Designing an antibody against a RelE/ParE family protein

This site on a bacterial plasmid stabilization protein of the RelE/ParE family mixes aromatic and aliphatic side chains with polar groups. A binder has to cover the oily surface while supplying hydrogen bonds to the polar atoms it buries. All structures and binding effects described here are computed, not measured.

Target: MKQVVFHPLAEKELIDAAIYYEGQEPDLGEKYLAEVGQAVSFIAQYPEAGFIVRGSLRRLTLPKFPYYLLYRVLGNAQIRVLAVAHHKRRPKYWVDRE

Starting antibody Fv: VH: EVQLVQSGPELKKPGASVKVSCKASGYTFTYSRMNWVRQAPGQGLEWMGWILTFPGYPTYADDFKGRFVFSLDTSVSTAYLQISSLKAEDTAVYYCERFVNESNWGQGTLVTVSS VL: DIQVTQSPSSLSASVGDRVTITCITSTDIYSVVNWYQQKPGKVPKLLISGTSNLQPGVPSRFSGSGSGTDFTLTISSLQPEDVATYYCLQVTVRSLTFGQGTKVEIK

Predicted complex (target, then binder):
Amino acid sequence: MKQVVFHPLAEKELIDAAIYYEGQEPDLGEKYLAEVGQAVSFIAQYPEAGFIVRGSLRRLTLPKFPYYLLYRVLGNAQIRVLAVAHHKRRPKYWVDRE
Amino acid sequence: EVQLVQSGPELKKPGASVKVSCKASGYTFTYSRMNWVRQAPGQGLEWMGWILTFPGYPTYADDFKGRFVFSLDTSVSTAYLQISSLKAEDTAVYYCERFVNESNWGQGTLVTVSS
Amino acid sequence: DIQVTQSPSSLSASVGDRVTITCITSTDIYSVVNWYQQKPGKVPKLLISGTSNLQPGVPSRFSGSGSGTDFTLTISSLQPEDVATYYCLQVTVRSLTFGQGTKVEIK
């Protein structure tokens, strides 16, 4: 299983969405974080399960929320989550993230 | 080395409760799942659910929503399975399992429920 | 309820035979299948991860394949030490589901 590290902007996206959902109804932010955690655990165990976007860049859509994880599989047994993106965000708004 | 050590066997009467512990050697901050798996005598493996190490959120298989509660104590790297209102059909070996670099199983905890 | 159907439920074969166990899963876009071996009185042992990835220390006579809903564990030449019950496990982002198991015996 590879270690998963969040890009600072992806971490911010995660936190902002959790705050938004908690404001919509009690515990919804916690459910959102749990769904992200399940997806992160899945890609840590099965890094090649996500859809190839380009090269080493992959994405995995959350089953219960309108978000996807954009991630890169690195050669040092690490996975870097570059975005936690709402599916209606501008396409490829994350292109400058490494 | 990664090890999962479970609490010892339990003999219980119907209606009682039991709490099985699963202590992991070395706690990590990686997103991982601690699985709970049941195996009744002579039967197959049955996934009960998991608990994430962060944020400590449990997910239960449909047949295990209700009397079964997963929890964590991260200060001692230990996961717990609590079963309330025990029934004879709860007699089984209960395993914890975690995939960290490789699949690791606890040794199993036999819970026997008999009148 | 989600079901994973494993076939056959038991089989008996001779040493050296090719053995095939199948696993029919529910549909999921990110589904993979793991295969476990369990001998009497022992904890389960992971043989194949992520459908086809042979685990360290597992003999090369074991292989996994499949996609979609149809998955297979193959033992190319059955050995006496392979007597066990074999389980497939469907892994999705949100759930795990075991097949009912296949008991493998030597004739």

Numbering is sequential along each chain. Binder residues are marked heavy or light, and unmarked residues are the target's. Each variant is built on and compared with the template, the best design so far.

Initially, the heavy chain lies along the helix bearing A34, G37, Q38 and S41, while the light chain covers F42, Y46, L60 and P63.

Problem: Do heavy Y31W and light V93I make the binder stick better?

Solution: Yes, predicted binding improves. Heavy W31 covers F6, G37 and V40, as tyrosine does. Light I93 keeps valine's contacts with A39, F42, L60 and P63 and adds Q38. Slightly larger hydrophobic groups may fill the site better, though neither substitution is tested alone. Both enter the template.

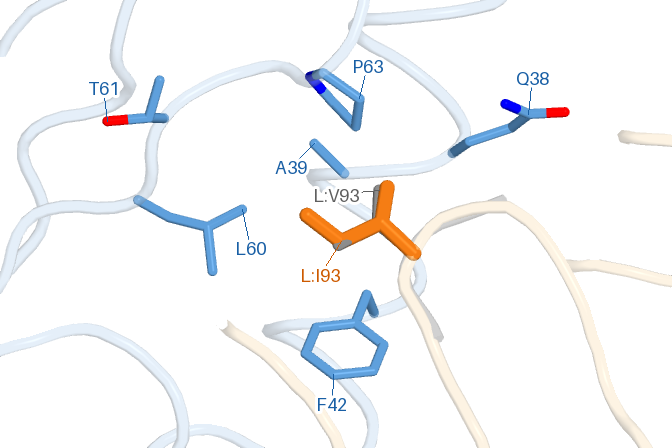
Light V93I near Q38, A39, F42, L60 and P63, with the old side chain gray, the new one orange and target residues blue. Here and below, any dashes link polar atoms that lie close in one sampled model; the discussion ignores those that don't recur across predictions.

Problem: Would a variant with heavy F29M, S32R and T59F bind more weakly or more strongly?

Solution: Much more weakly, by prediction. In the template, heavy F29 makes no steady contact, heavy S32 touches M1, and heavy T59 hydrogen-bonds to Q38. Phenylalanine's side chain cannot form that bond, but the variant has no reliable bound model, so the cause is uncertain.

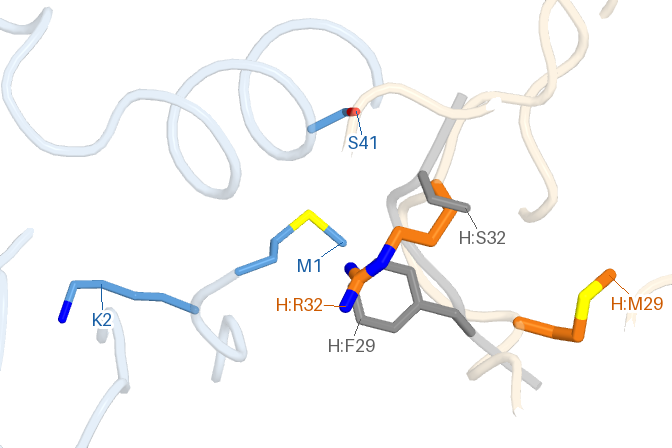
Heavy S32R and F29M, with target M1, K2 and S41.

Problem: Are heavy W31F, heavy Y57W and light I93W an upgrade?

Solution: No, a large predicted downgrade. All three original residues rest against the target, and the variant cannot be placed with confidence. Tryptophan may be too bulky for light I93's niche among A39, F42 and P63, but either heavy substitution could also be responsible.

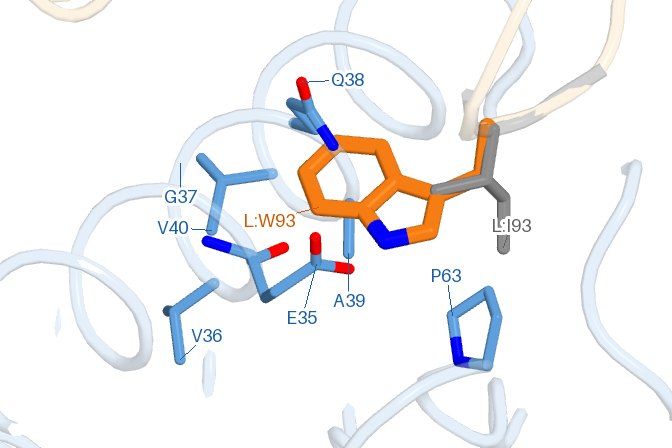
Light I93W laid onto the template's pose, near Q38, A39 and P63.

Problem: Do heavy L52I, light I29D and light R94T tighten binding?

Solution: Yes, modelled binding improves. Heavy I52 keeps leucine's contacts with A34, G37 and Q38, while light D29 only grazes F51, where isoleucine packs. Light T94 retains P63 but gives up both a salt bridge to E35 and contact with the positive K64. Relief of charge repulsion may contribute. All three substitutions are kept.

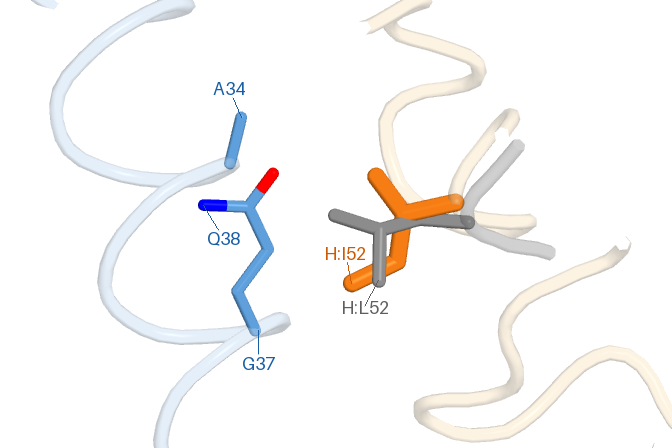
Heavy L52I beside A34, G37 and Q38.

Problem: Would light T92I weaken or strengthen binding?

Solution: It is expected to weaken it greatly. Threonine merely brushes F42, and with isoleucine no dependable pose emerges. Such a faint contact does not explain the loss.

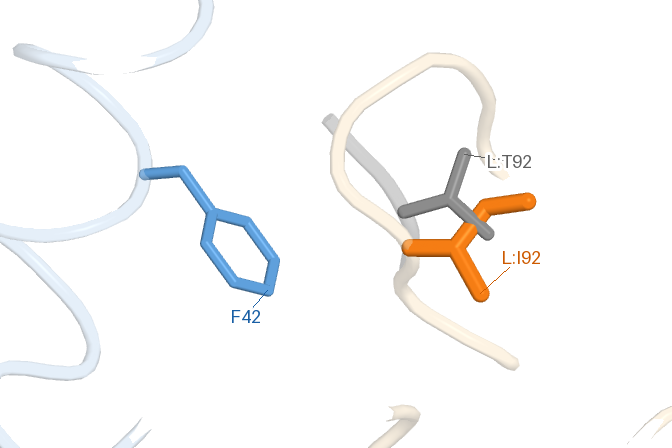
Light T92I beside F42.

Problem: Is light T92G an upgrade?

Solution: No, a computed downgrade. Glycine brushes F42 just as threonine does. Since both a larger and a smaller replacement do worse, threonine may help shape this loop.

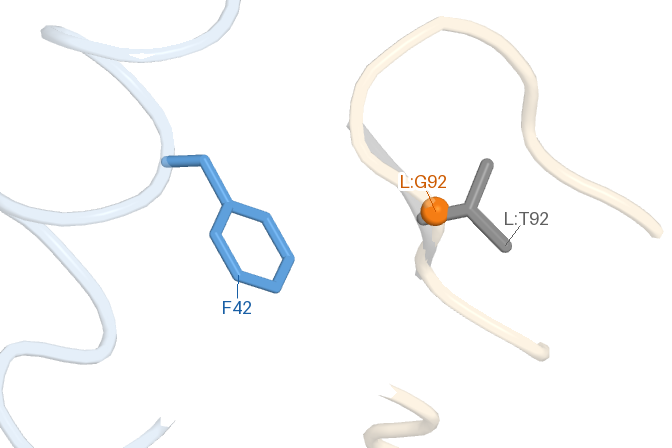
Light T92G beside F42.

Problem: Do heavy S32D and W50H improve the binder's grip?

Solution: Yes, predicted binding is better. Heavy D32 just reaches S41, whereas serine has no steady contact. Heavy H50 preserves tryptophan's packing and hydrogen bond with Q38, and heavy R33 gains a bond to that residue's backbone while losing one to Q45. A smaller polar ring may suit the glutamine, though credit cannot be divided. Both join the template.

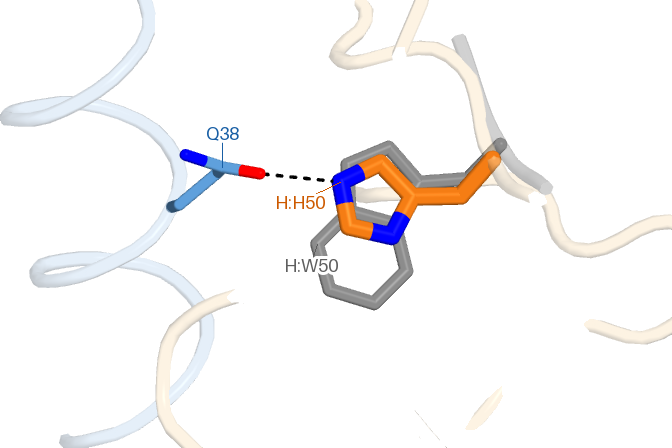
Heavy W50H beside Q38.

Problem: Would heavy V100T with light Y30H bind more weakly or more strongly?

Solution: Far more weakly, in the model. Heavy T100 touches M1, as valine does. Light H30 keeps F42, F51 and L60 but loses tyrosine's contacts with G50 and T61, including the hydrogen bond to the T61 backbone. Histidine's shorter reach is a plausible cause.

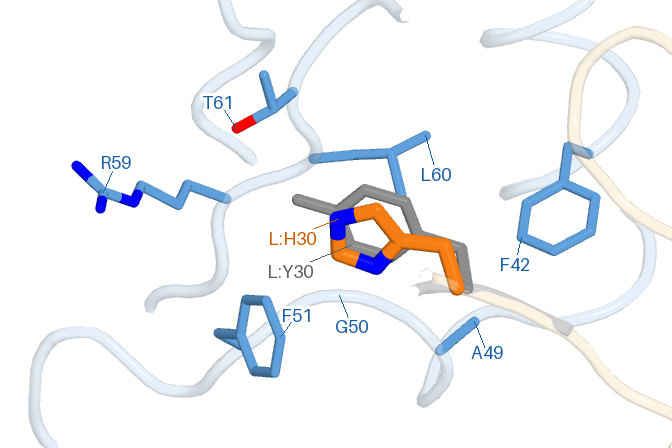
Light Y30H among F42, G50, F51, L60 and T61.

Problem: Is heavy Y57K with light Y30N an upgrade?

Solution: No, a steep predicted downgrade. Heavy K57 abandons tyrosine's packing against E30, K31 and A34. Light N30 still bonds to the T61 backbone but packs only against L60. Losing two broad aromatic surfaces probably matters, even with that bond preserved.

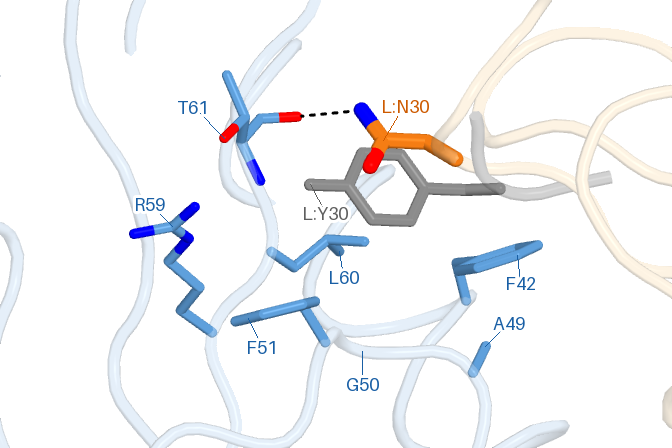
Light Y30N among F42, F51, L60 and T61.

Problem: Do heavy V100R and light N34I help the binder stick?

Solution: No, computed binding stays roughly level. Heavy R100 exchanges M1 for Q3 and A44, and light I34 replaces a hydrogen bond to Y46 with packing. Gains and losses may cancel. The template is unchanged.

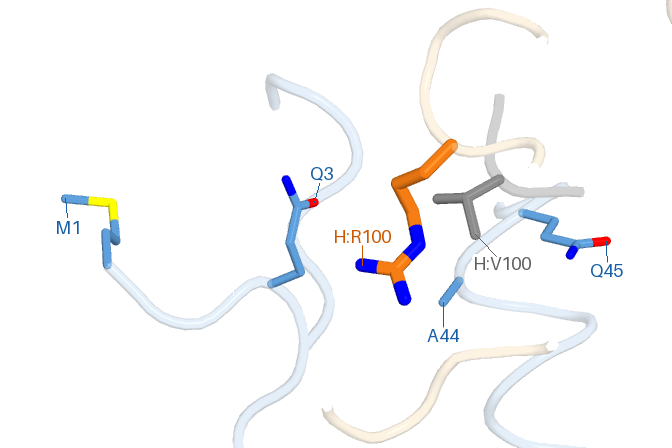
Heavy V100R near M1, Q3, A44 and Q45.

Problem: Would heavy S103P give weaker or stronger binding?

Solution: Stronger, by prediction. Neither serine nor proline steadily touches the target, but heavy F99 gains S41 and F42, and heavy V100 moves from M1 to S41. Proline restricts the backbone and may hold the third heavy loop in a better shape. It is carried forward.

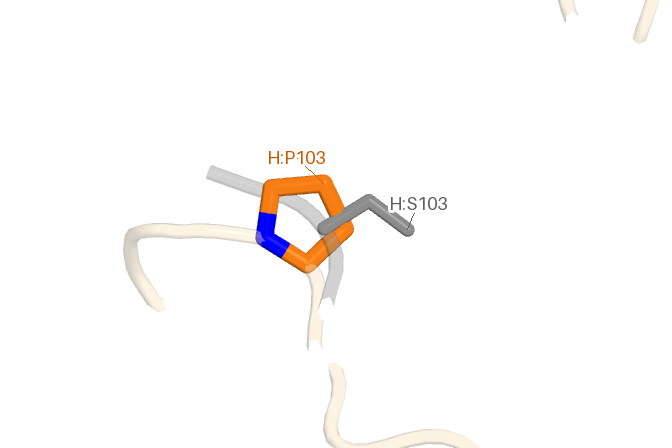
Heavy S103P, with no target residue close enough to draw.

Problem: Are light S31V and V33L an upgrade?

Solution: No, more of a predicted sidegrade. Neither position steadily contacts the target before or after, and a new contact between light V32 and F42 brings no clear benefit. Neither substitution is kept.

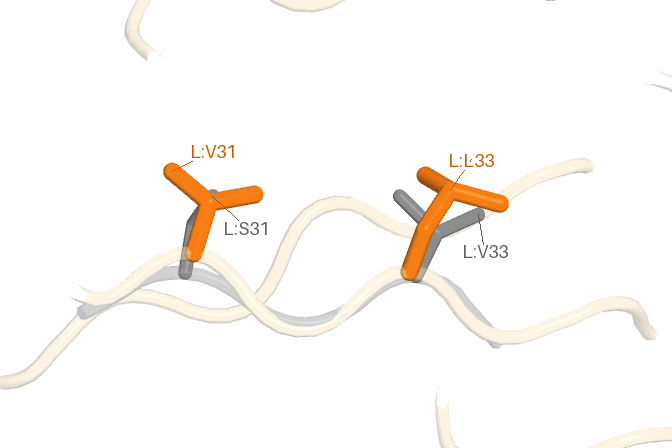
Light S31V and V33L, with no target residue close enough to draw.

Problem: Do light N34Y and V91P improve binding?

Solution: No, modelled binding is far worse. Light Y34 trades asparagine's hydrogen bond to Y46 for packing there and a bond to E48. Light P91 still touches F42 and Y46. However, the pose shifts, and heavy-chain packing against E30, L33 and Q38 is reduced. Added bulk or an altered loop may displace the binder.

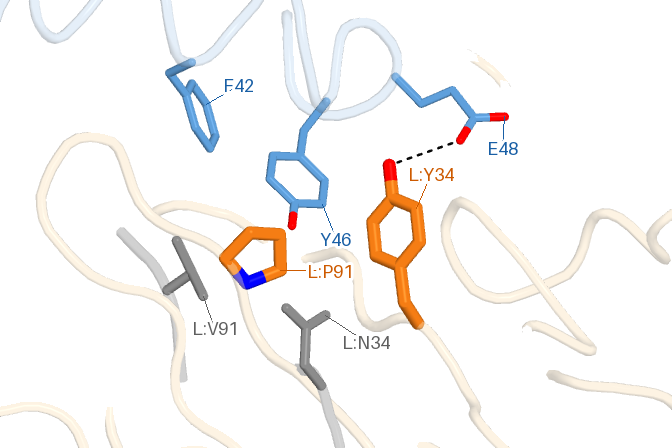
Light V91P and N34Y, with target F42, Y46 and E48.

Problem: Would heavy F29L with light T94P weaken or strengthen binding?

Solution: A marked weakening is predicted. Heavy L29 gains contact with M1, while light P94 only skims Q38, where threonine packs, and P63. Heavy R33 loses its bond to S41, and heavy F99 leaves S41 and F42, suggesting a disturbance that spreads to the centre of the site.

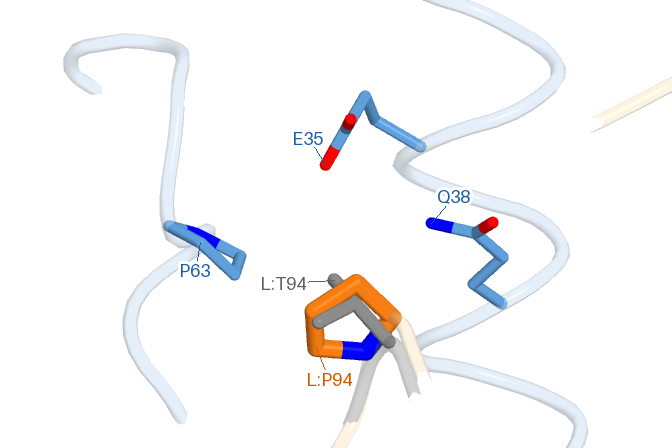
Light T94P near E35, Q38 and P63.

Problem: Are heavy Y27K, Y57N and T59I an upgrade?

Solution: No, a large computed downgrade. Heavy positions 27 and 59 make little or no contact either way. Heavy N57 retains A34 but loses E30 and K31, while heavy W31 and heavy F99 also shed contacts. This fits a need for tyrosine at heavy 57 without isolating it.

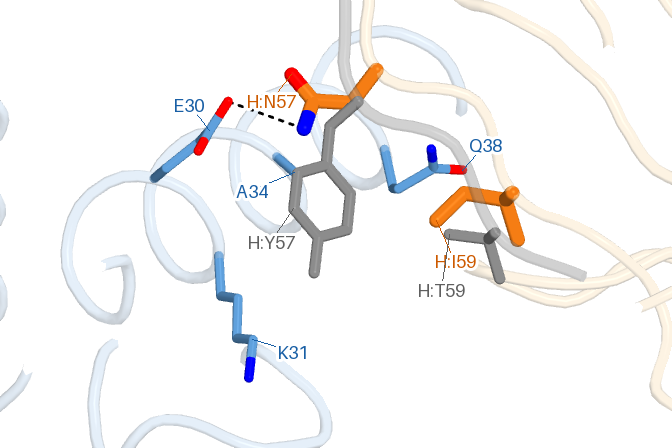
Heavy Y57N and T59I, with target E30, K31, A34 and Q38.

Problem: Do light S31V, V33L and L96Q make the binder stick better?

Solution: No, predicted binding stays about the same. None of these positions steadily touches the target, before or after. Light V32 again gains F42, so adding light L96Q to the earlier pair appears neutral. The template stands.

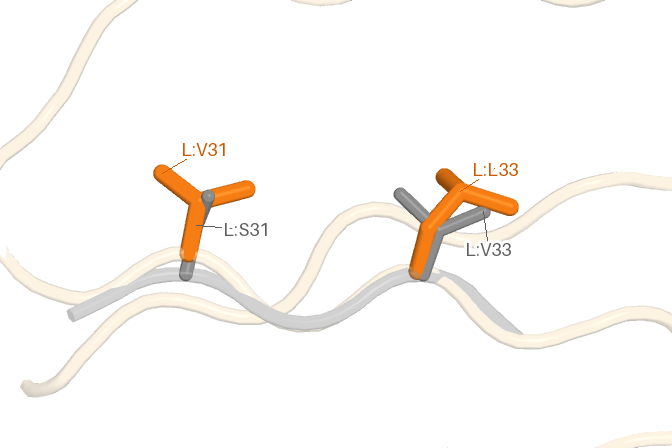
Light S31V and V33L in this variant, with no target residue close enough to draw.

The best design carries heavy Y31W, S32D, W50H, L52I and S103P with light I29D, V93I and R94T. It is predicted to bind far better than the start, with a confidently modelled interface.

Best design: VH: EVQLVQSGPELKKPGASVKVSCKASGYTFTWDRMNWVRQAPGQGLEWMGHIITFPGYPTYADDFKGRFVFSLDTSVSTAYLQISSLKAEDTAVYYCERFVNEPNWGQGTLVTVSS VL: DIQVTQSPSSLSASVGDRVTITCITSTDDYSVVNWYQQKPGKVPKLLISGTSNLQPGVPSRFSGSGSGTDFTLTISSLQPEDVATYYCLQVTITSLTFGQGTKVEIK

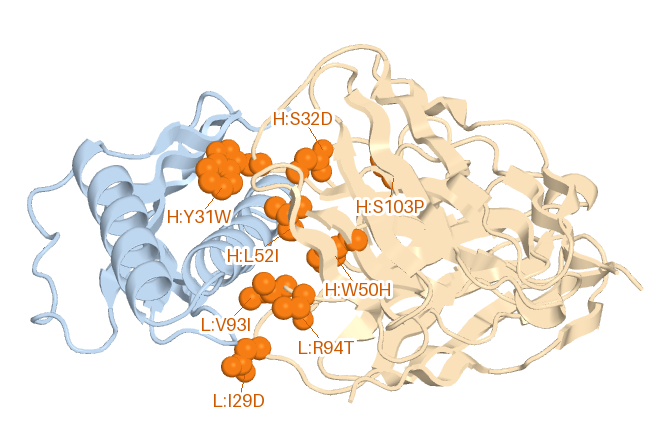
The whole final complex, with the target pale blue, the binder pale orange and side chains that differ from the start as orange spheres.

The predictions favor broad aromatic side chains at three places: heavy W31 against F6 and V40, heavy Y57 against E30 and A34, and light Y30 spanning F42, F51, L60 and the T61 backbone. Between them, heavy I52, light V91 and light I93 supply branched hydrophobic packing, and heavy F99 covers S41 and F42, apparently helped by heavy P103. Polar partners complete the interface: heavy R33 and heavy H50 around Q38 and S41, heavy N101 at K2 and Q45, and light N34 at Y46.

The predictions also favor keeping threonine at light 92. With less certainty, because the substitutions come in groups, they argue against shrinking light Y30 or heavy Y57, placing large rings at light 34 or 93, making heavy 59 hydrophobic, and putting proline at light 91 or 94.